Editing a minibinder against a bacterial PD(D/E)XK endonuclease domain-containing protein

The target was a bacterial PD(D/E)XK endonuclease domain-containing protein.

Target sequence: MTPRQSEISAESYAASVLARAGYQVSVQYGANQPDYDLVAEKPGRILLVSVKGSQDGGWPLAVARKKKEVTYHQAIDEWKATQRKDIVFIFVQFLGIPLTSAPRVYVARPDDVATYMKSQCNGRGHCSLAENYRRDHPKSHYTQQIPKDWNFSQVRIDTI

Starting binder sequence: MKEKVPAPLETFIKIAKSFLKEKGYNNATTEDSVLAFAQLFFDFYIEKINGKLIVFFEKLEEQ

Backbone model:
Amino acid sequence: MTPRQSEISAESYAASVLARAGYQVSVQYGANQPDYDLVAEKPGRILLVSVKGSQDGGWPLAVARKKKEVTYHQAIDEWKATQRKDIVFIFVQFLGIPLTSAPRVYVARPDDVATYMKSQCNGRGHCSLAENYRRDHPKSHYTQQIPKDWNFSQVRIDTI
Amino acid sequence: MKEKVPAPLETFIKIAKSFLKEKGYNNATTEDSVLAFAQLFFDFYIEKINGKLIVFFEKLEEQ
């Protein structure tokens, strides 16, 4: 897929799975402030959803904020500060997924993502969300996986 | 004290992509995906200088 096709695919899949979870889903068109892609609603519950697609296992979220004399943690906090506090991210990963199979889907708030990113690389921080990565070196070994409780589920989406 | 090497963003992406392939990250094919994994192997920061993005990087020690 091209980057554009990946974005469309992720947005459409997120809308589909939210609808299947019992939400009324509205795609944002033209007139709104562009901080979110979808609005998902149930009685007494409204989610403002930003969808982030990938086909390469990673999302570079805060990398551009890593500037001279800015720590990894500071860059992550600056990225978080630009996010709406009430936003929900839905991450959709297509890497290794046949056309007929469901992609991997994760659900988190900006604070969840920032906390996770800060804990990476033995506490140095990693300004990106990486699904799986490993640095194969005896003295600087890193291994990371997206937290299991971020997996899309009826409970996760109804309680986030 | 090592000083970080400056390079235009496009040049850094090529260097990092080649390194990621050597380390088994063959799926990092776009600029965004290369940047998502590059902090595993490089300590770097990005500055905008004269309207262009310049990456100052150093390969992480493997000692």

However plausible they seem, all structures and binding effects described here were computed, not measured.

The first step was K23E, in the binder's first helix, where the lysine had no stable contact with the target. The variant was predicted to bind more tightly and became the current lead. The glutamate lay against target H137 and K139 and made a backbone hydrogen bond to H137, while binder T29 and T30 gained backbone hydrogen bonds to target D56. Removing a positive charge near K139 may have helped, though that effect could not be separated from the new contacts at D56.

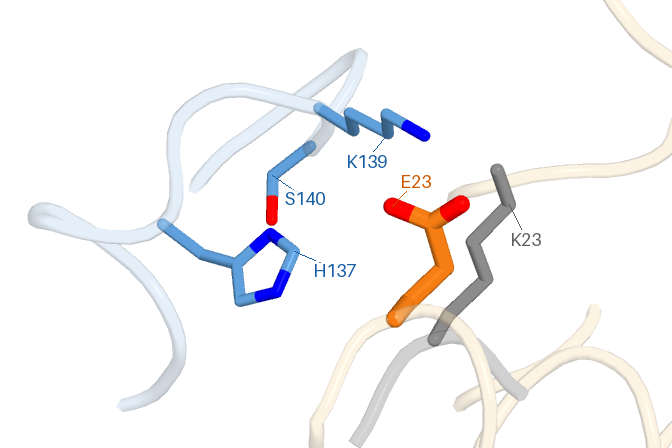
K23E is shown near target H137, K139 and S140, with the old side chain gray, the new one orange and the target's residues blue. Only one of the repeated predictions is pictured each time, with dashes for its possible hydrogen bonds; the text follows the consensus of the predictions, so the two can differ.

Next came F37Q, in the second helix, where the phenylalanine rested on target G57, A130 and Y133. It underperformed the current lead by a wide margin in silico and was dropped. Glutamine kept only the contact with Y133, and binder S33 lost its hydrogen bond to the backbone of target G58. A flexible, polar side chain was probably a poor substitute for a broad ring on this largely nonpolar patch.

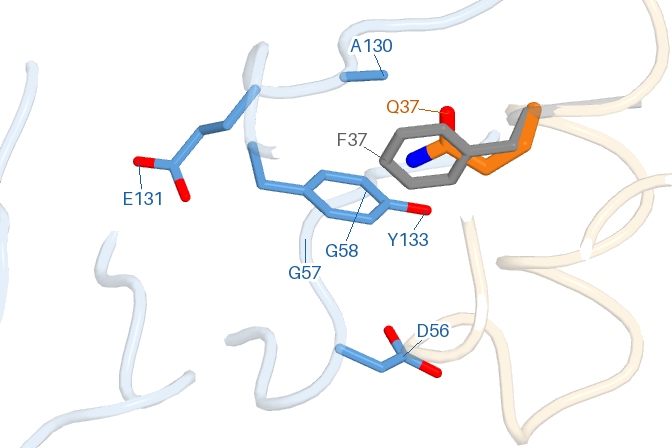
F37Q is shown with target residues including G57, G58, A130 and Y133.

E61P altered the loop near the binder's C-terminus, where E61 made a backbone hydrogen bond to target H141. Predicted binding was about the same, and the edit was not kept. Proline made no lasting contact, but binder L40 now touched target Y142 and binder E62 touched target K139. Either the lost bond mattered little or these contacts made up for it.

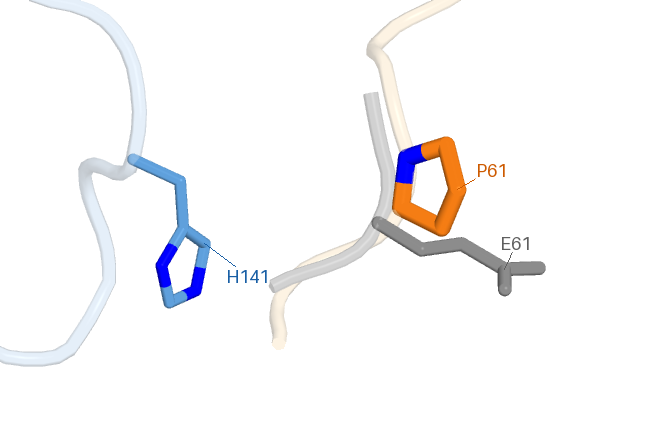
E61P is shown beside target H141.

The following step, L40M, replaced a leucine of the second helix that leaned on target H126. The variant performed on a par with the current lead in silico, so leucine stayed. Methionine held on to H126 and also reached target Q144, while binder E47 lost its packing against target K68. The site appeared to accept another hydrophobic side chain of similar size.

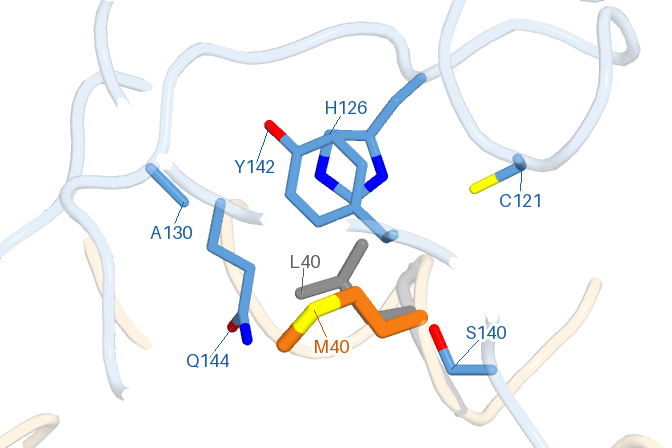
L40M is shown among target residues including H126, Y142 and Q144.

E23Q changed the first-helix glutamate that contacted target H137 and K139 into its neutral amide. This design was predicted to bind more weakly and was set aside. The glutamine only grazed target Y133 and R134, and the hydrogen bond from binder S33 to target G58 disappeared. Lost charge was one possible cause, but the shift in contacts elsewhere could equally have been responsible.

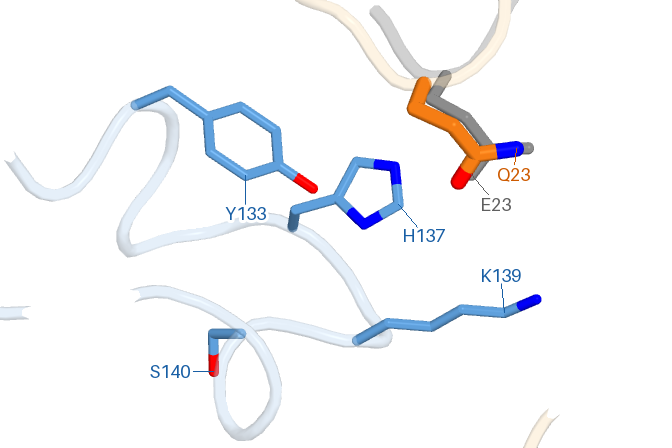
E23Q is shown with target Y133, H137, K139 and S140.

In the binder's second strand, I46Q replaced an isoleucine whose backbone was hydrogen-bonded to the backbone of target K66. The variant was predicted to bind far more weakly, and isoleucine was retained. The binder could not be placed reliably on the target, so there were no new contacts to interpret. Glutamine can make the same backbone bond, which suggested that the branched, hydrophobic isoleucine helped hold the strand in shape.

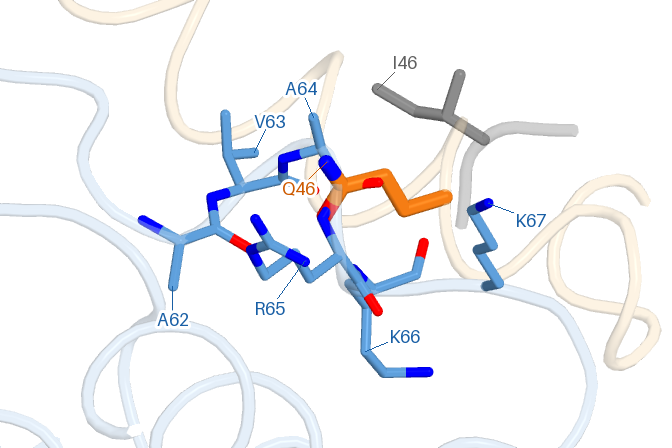
I46Q is laid onto the earlier design's pose, next to target residues A62 through K67.

L35Y put an aromatic ring in the second helix, where leucine sat against target V63. It underperformed in silico and was discarded. Tyrosine still touched V63 but found no new partner, and binder E47 lost its hydrogen bond to the backbone of target K68. The bulkier side chain may have nudged the binder's second strand out of position.

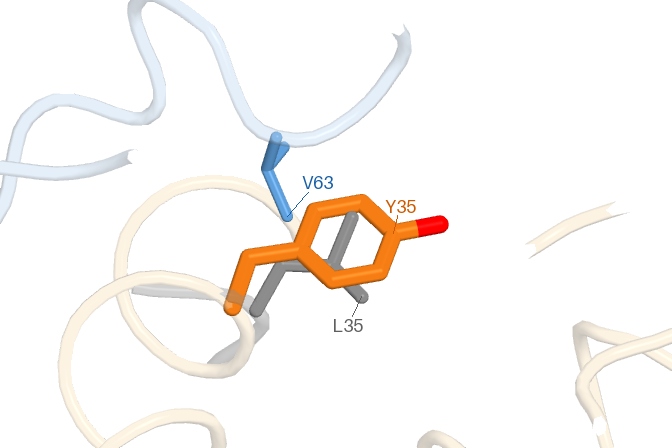
L35Y is shown against target V63.

E23A then trimmed the first-helix glutamate that lay on target H137 and K139 down to a methyl side chain. There was little change in predicted binding, and the current lead kept E23. Alanine merely brushed target Y133, R135 and H137, while binder L40 gained packing and a backbone hydrogen bond with target Y142, and binder T29 added a hydrogen bond to target D56. A negative charge therefore seemed dispensable here. Those gains may have compensated, but the contacts did not clearly explain why alanine was tolerated and glutamine was not.

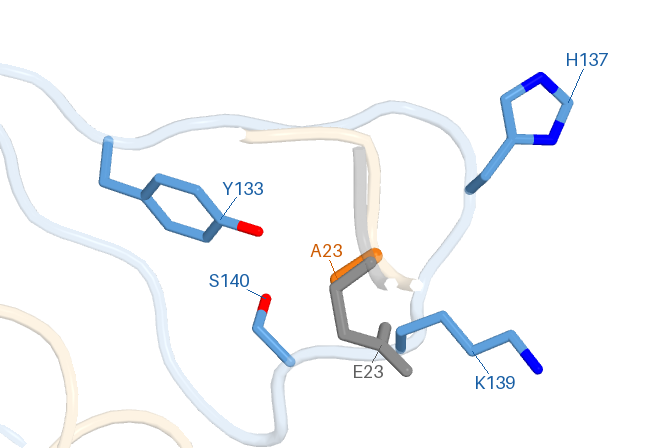
E23A is shown near target Y133, H137, K139 and S140.

With F37L, an aliphatic side chain took the place of the second-helix ring that covered target G57, A130 and Y133. Predicted binding was much weaker, so phenylalanine remained. Leucine reached only A130, and binder T30, S33 and L35 lost contacts with target D56, G58 and V63, respectively. Taken with F37Q, this implied that hydrophobicity alone was not enough and that the ring's size and flat shape helped seat the helix.

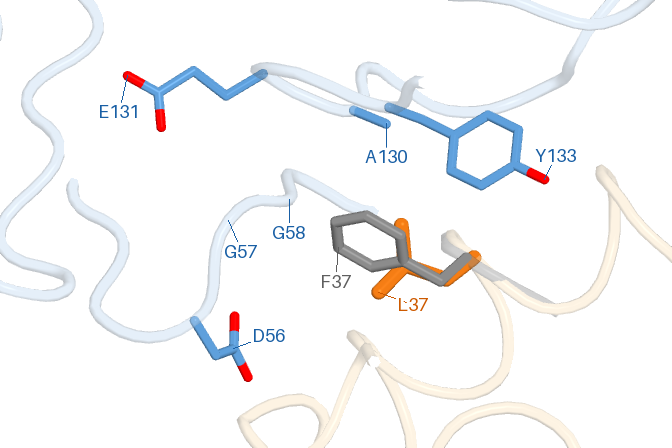
F37L is shown with target residues including D56, G57, A130 and Y133.

L40K introduced a positive charge where the second-helix leucine met target H126. In silico it underperformed heavily and was not carried forward. Lysine kept the H126 contact and even hydrogen-bonded to target Q144, but binder T29 and T30 lost their backbone bonds to target D56. A charged group is costly to withdraw from water, and the new hydrogen bond probably did not repay that cost.

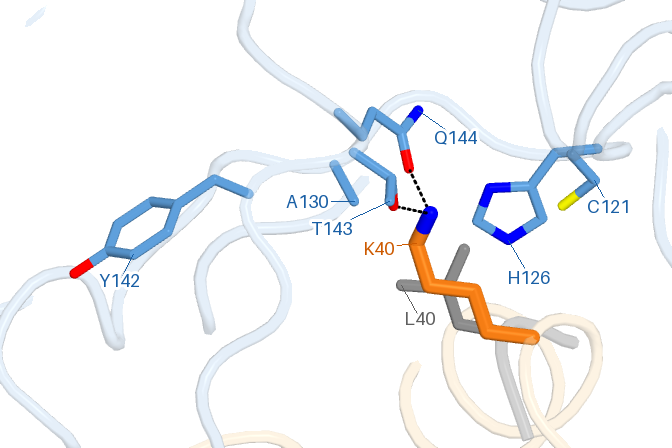
L40K is shown among target residues including C121, H126 and Q144.

The same leucine, resting on target H126, was next enlarged by L40F. The variant was predicted to bind about as tightly as the current lead, which stayed unchanged. The ring spread across target C121, H126, A130, Y133 and Q144, and binder A36 gained a backbone hydrogen bond to target S128. The site apparently had room for a larger nonpolar group, but wider contact brought no computed advantage.

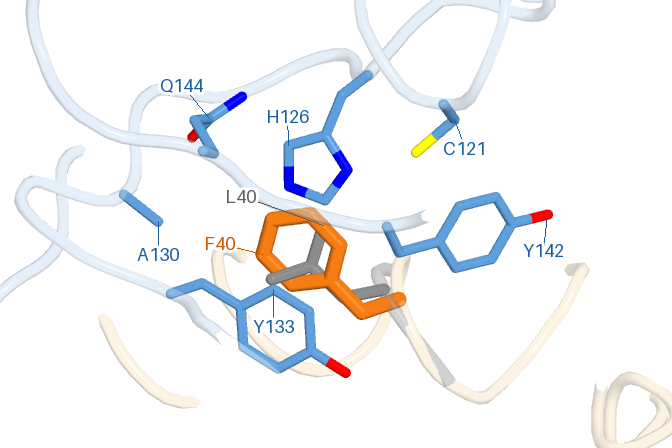
L40F is shown with target C121, H126, A130, Y133, Y142 and Q144.

D43L replaced the second-strand aspartate that hydrogen-bonded to target Y72. The resulting design was predicted to bind more weakly and was left behind. Leucine made only glancing contact with target Y72 and R124, and binder E47 no longer rested on target K68. Leucine resembles aspartate in shape, but its side chain cannot accept a hydrogen bond, which probably accounted for the loss.

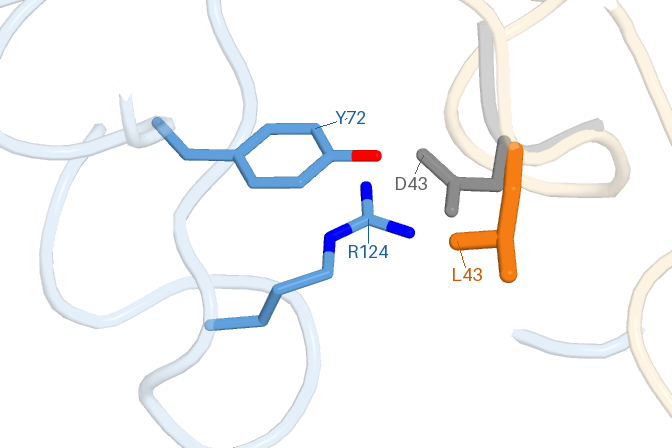
D43L is shown beside target Y72 and R124.

In the loop after the first helix, Y25F removed the hydroxyl from a tyrosine lying against target Y133. The edit underperformed markedly in silico, and tyrosine was kept. The ring still met Y133, but binder T29 and T30 lost their backbone bonds to target D56. The hydroxyl may have helped position the loop. Y25 had hydrogen-bonded to the backbone of target R134 in the starting design, but that bond was not seen in the current lead, so the explanation remained uncertain.

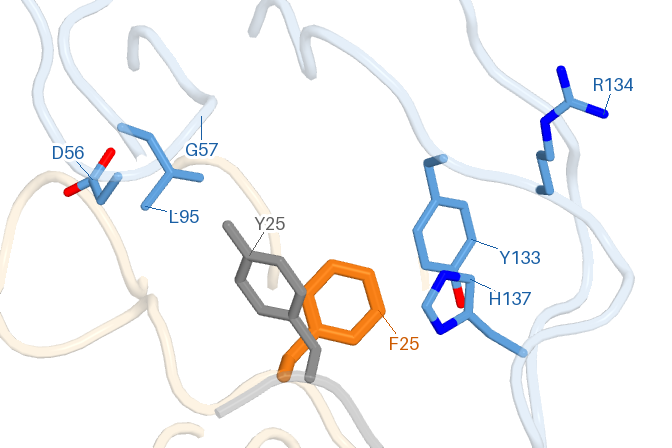
Y25F is shown with target residues including D56, Y133 and R134.

Further along that loop, T30R replaced a threonine that nestled against target D56 and hydrogen-bonded to it through both side chain and backbone. Far weaker binding was predicted, and the edit was rejected. Arginine touched target P3 instead, binder T29 and S33 lost contacts with D56, and S33 also lost its bond to target G58. Although arginine's charge complements an aspartate, this site seemed to need the short reach of a small hydroxyl-bearing residue.

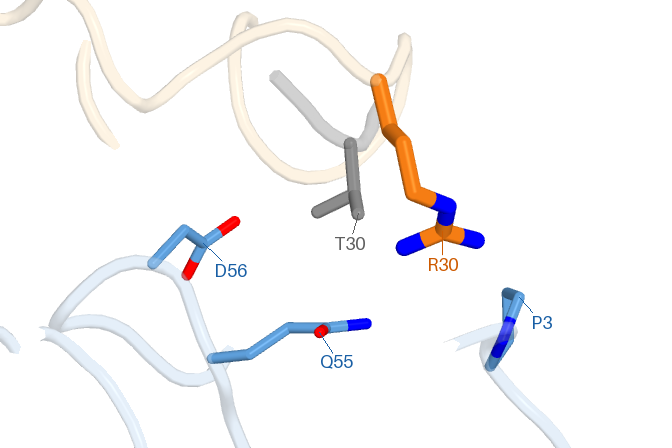
T30R is shown near target P3, Q55 and D56.

D43Q put a longer, neutral polar side chain in place of the second-strand aspartate bonded to target Y72. It greatly underperformed the current lead in silico, so aspartate stayed. No dependable model of the complex emerged, leaving no contacts to explain the size of the drop. Together with D43L, the result suggested that this position favored a short carboxylate, and that neither similar shape nor polarity alone would do.

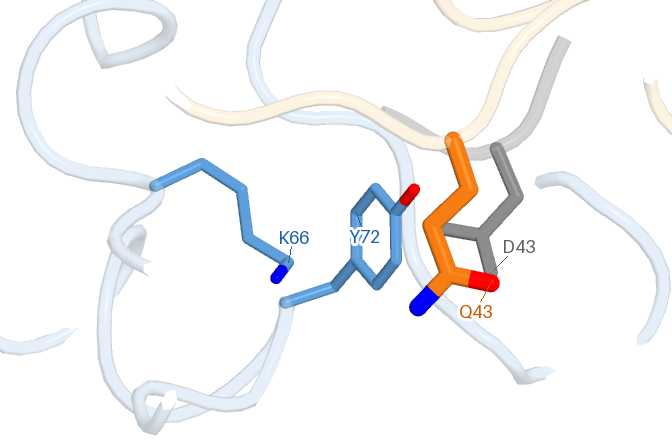
D43Q is shown with target K66 and Y72.

A28V enlarged an alanine in the loop between the helices that only skimmed target D56. The variant outperformed the current lead in silico and took its place. Valine had equally little contact with D56, but binder A36 now touched target W59, and binder L40 gained packing and a backbone-to-backbone hydrogen bond with target Y142. The benefit was probably indirect, perhaps through a steadier loop leading into the second helix. The same Y142 contacts had accompanied E23A without a net gain, so they were unlikely to be the whole explanation.

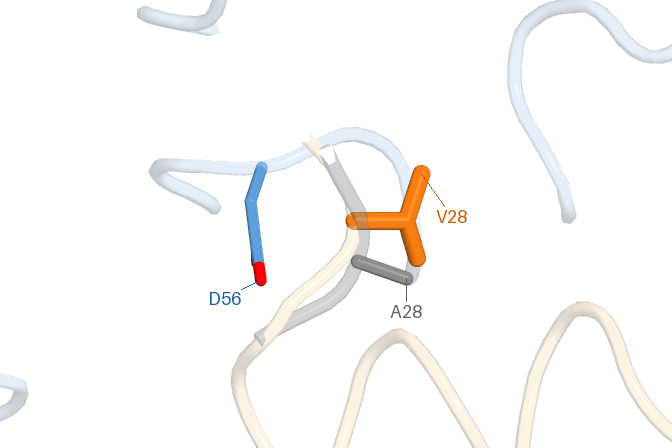
A28V is shown beside target D56.

The best design overall was K23E+A28V, which had a confidently modelled interface and was predicted to bind far more tightly than the starting binder.

Final binder sequence: MKEKVPAPLETFIKIAKSFLKEEGYNNVTTEDSVLAFAQLFFDFYIEKINGKLIVFFEKLEEQ

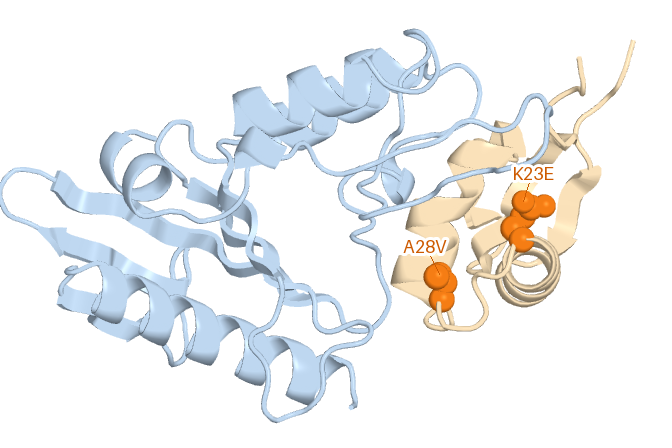
The whole final complex is shown with the target pale blue, the binder pale orange and the side chains changed by K23E+A28V as orange spheres.

For this target, the predictions favored an interface built around the binder's second helix, the loop before it and the second strand. In the helix, they favored phenylalanine at 37 against target G57, A130 and Y133, leucine over tyrosine at 35 beside target V63, and a nonpolar residue at 40 near target H126, where leucine, methionine and phenylalanine performed alike. In the loop, they favored tyrosine with its hydroxyl at 25, valine at 28 and a small hydrogen-bonding threonine at 30 facing target D56. In the strand, they favored aspartate at 43 for target Y72 and isoleucine at 46, where the backbone paired with target K66. At binder position 23, glutamate or alanine served best.

The changes to avoid, by the same predictions, were lysine or glutamine at 23, a positive charge at 40, a long side chain such as arginine at 30, loss of the ring at 37 or the hydroxyl at 25, loss of the carboxylate at 43, and glutamine at 46. Several of the largest predicted losses came with broken hydrogen bonds to target D56 or G58, even when the edit lay elsewhere, which made those bonds worth checking after any edit.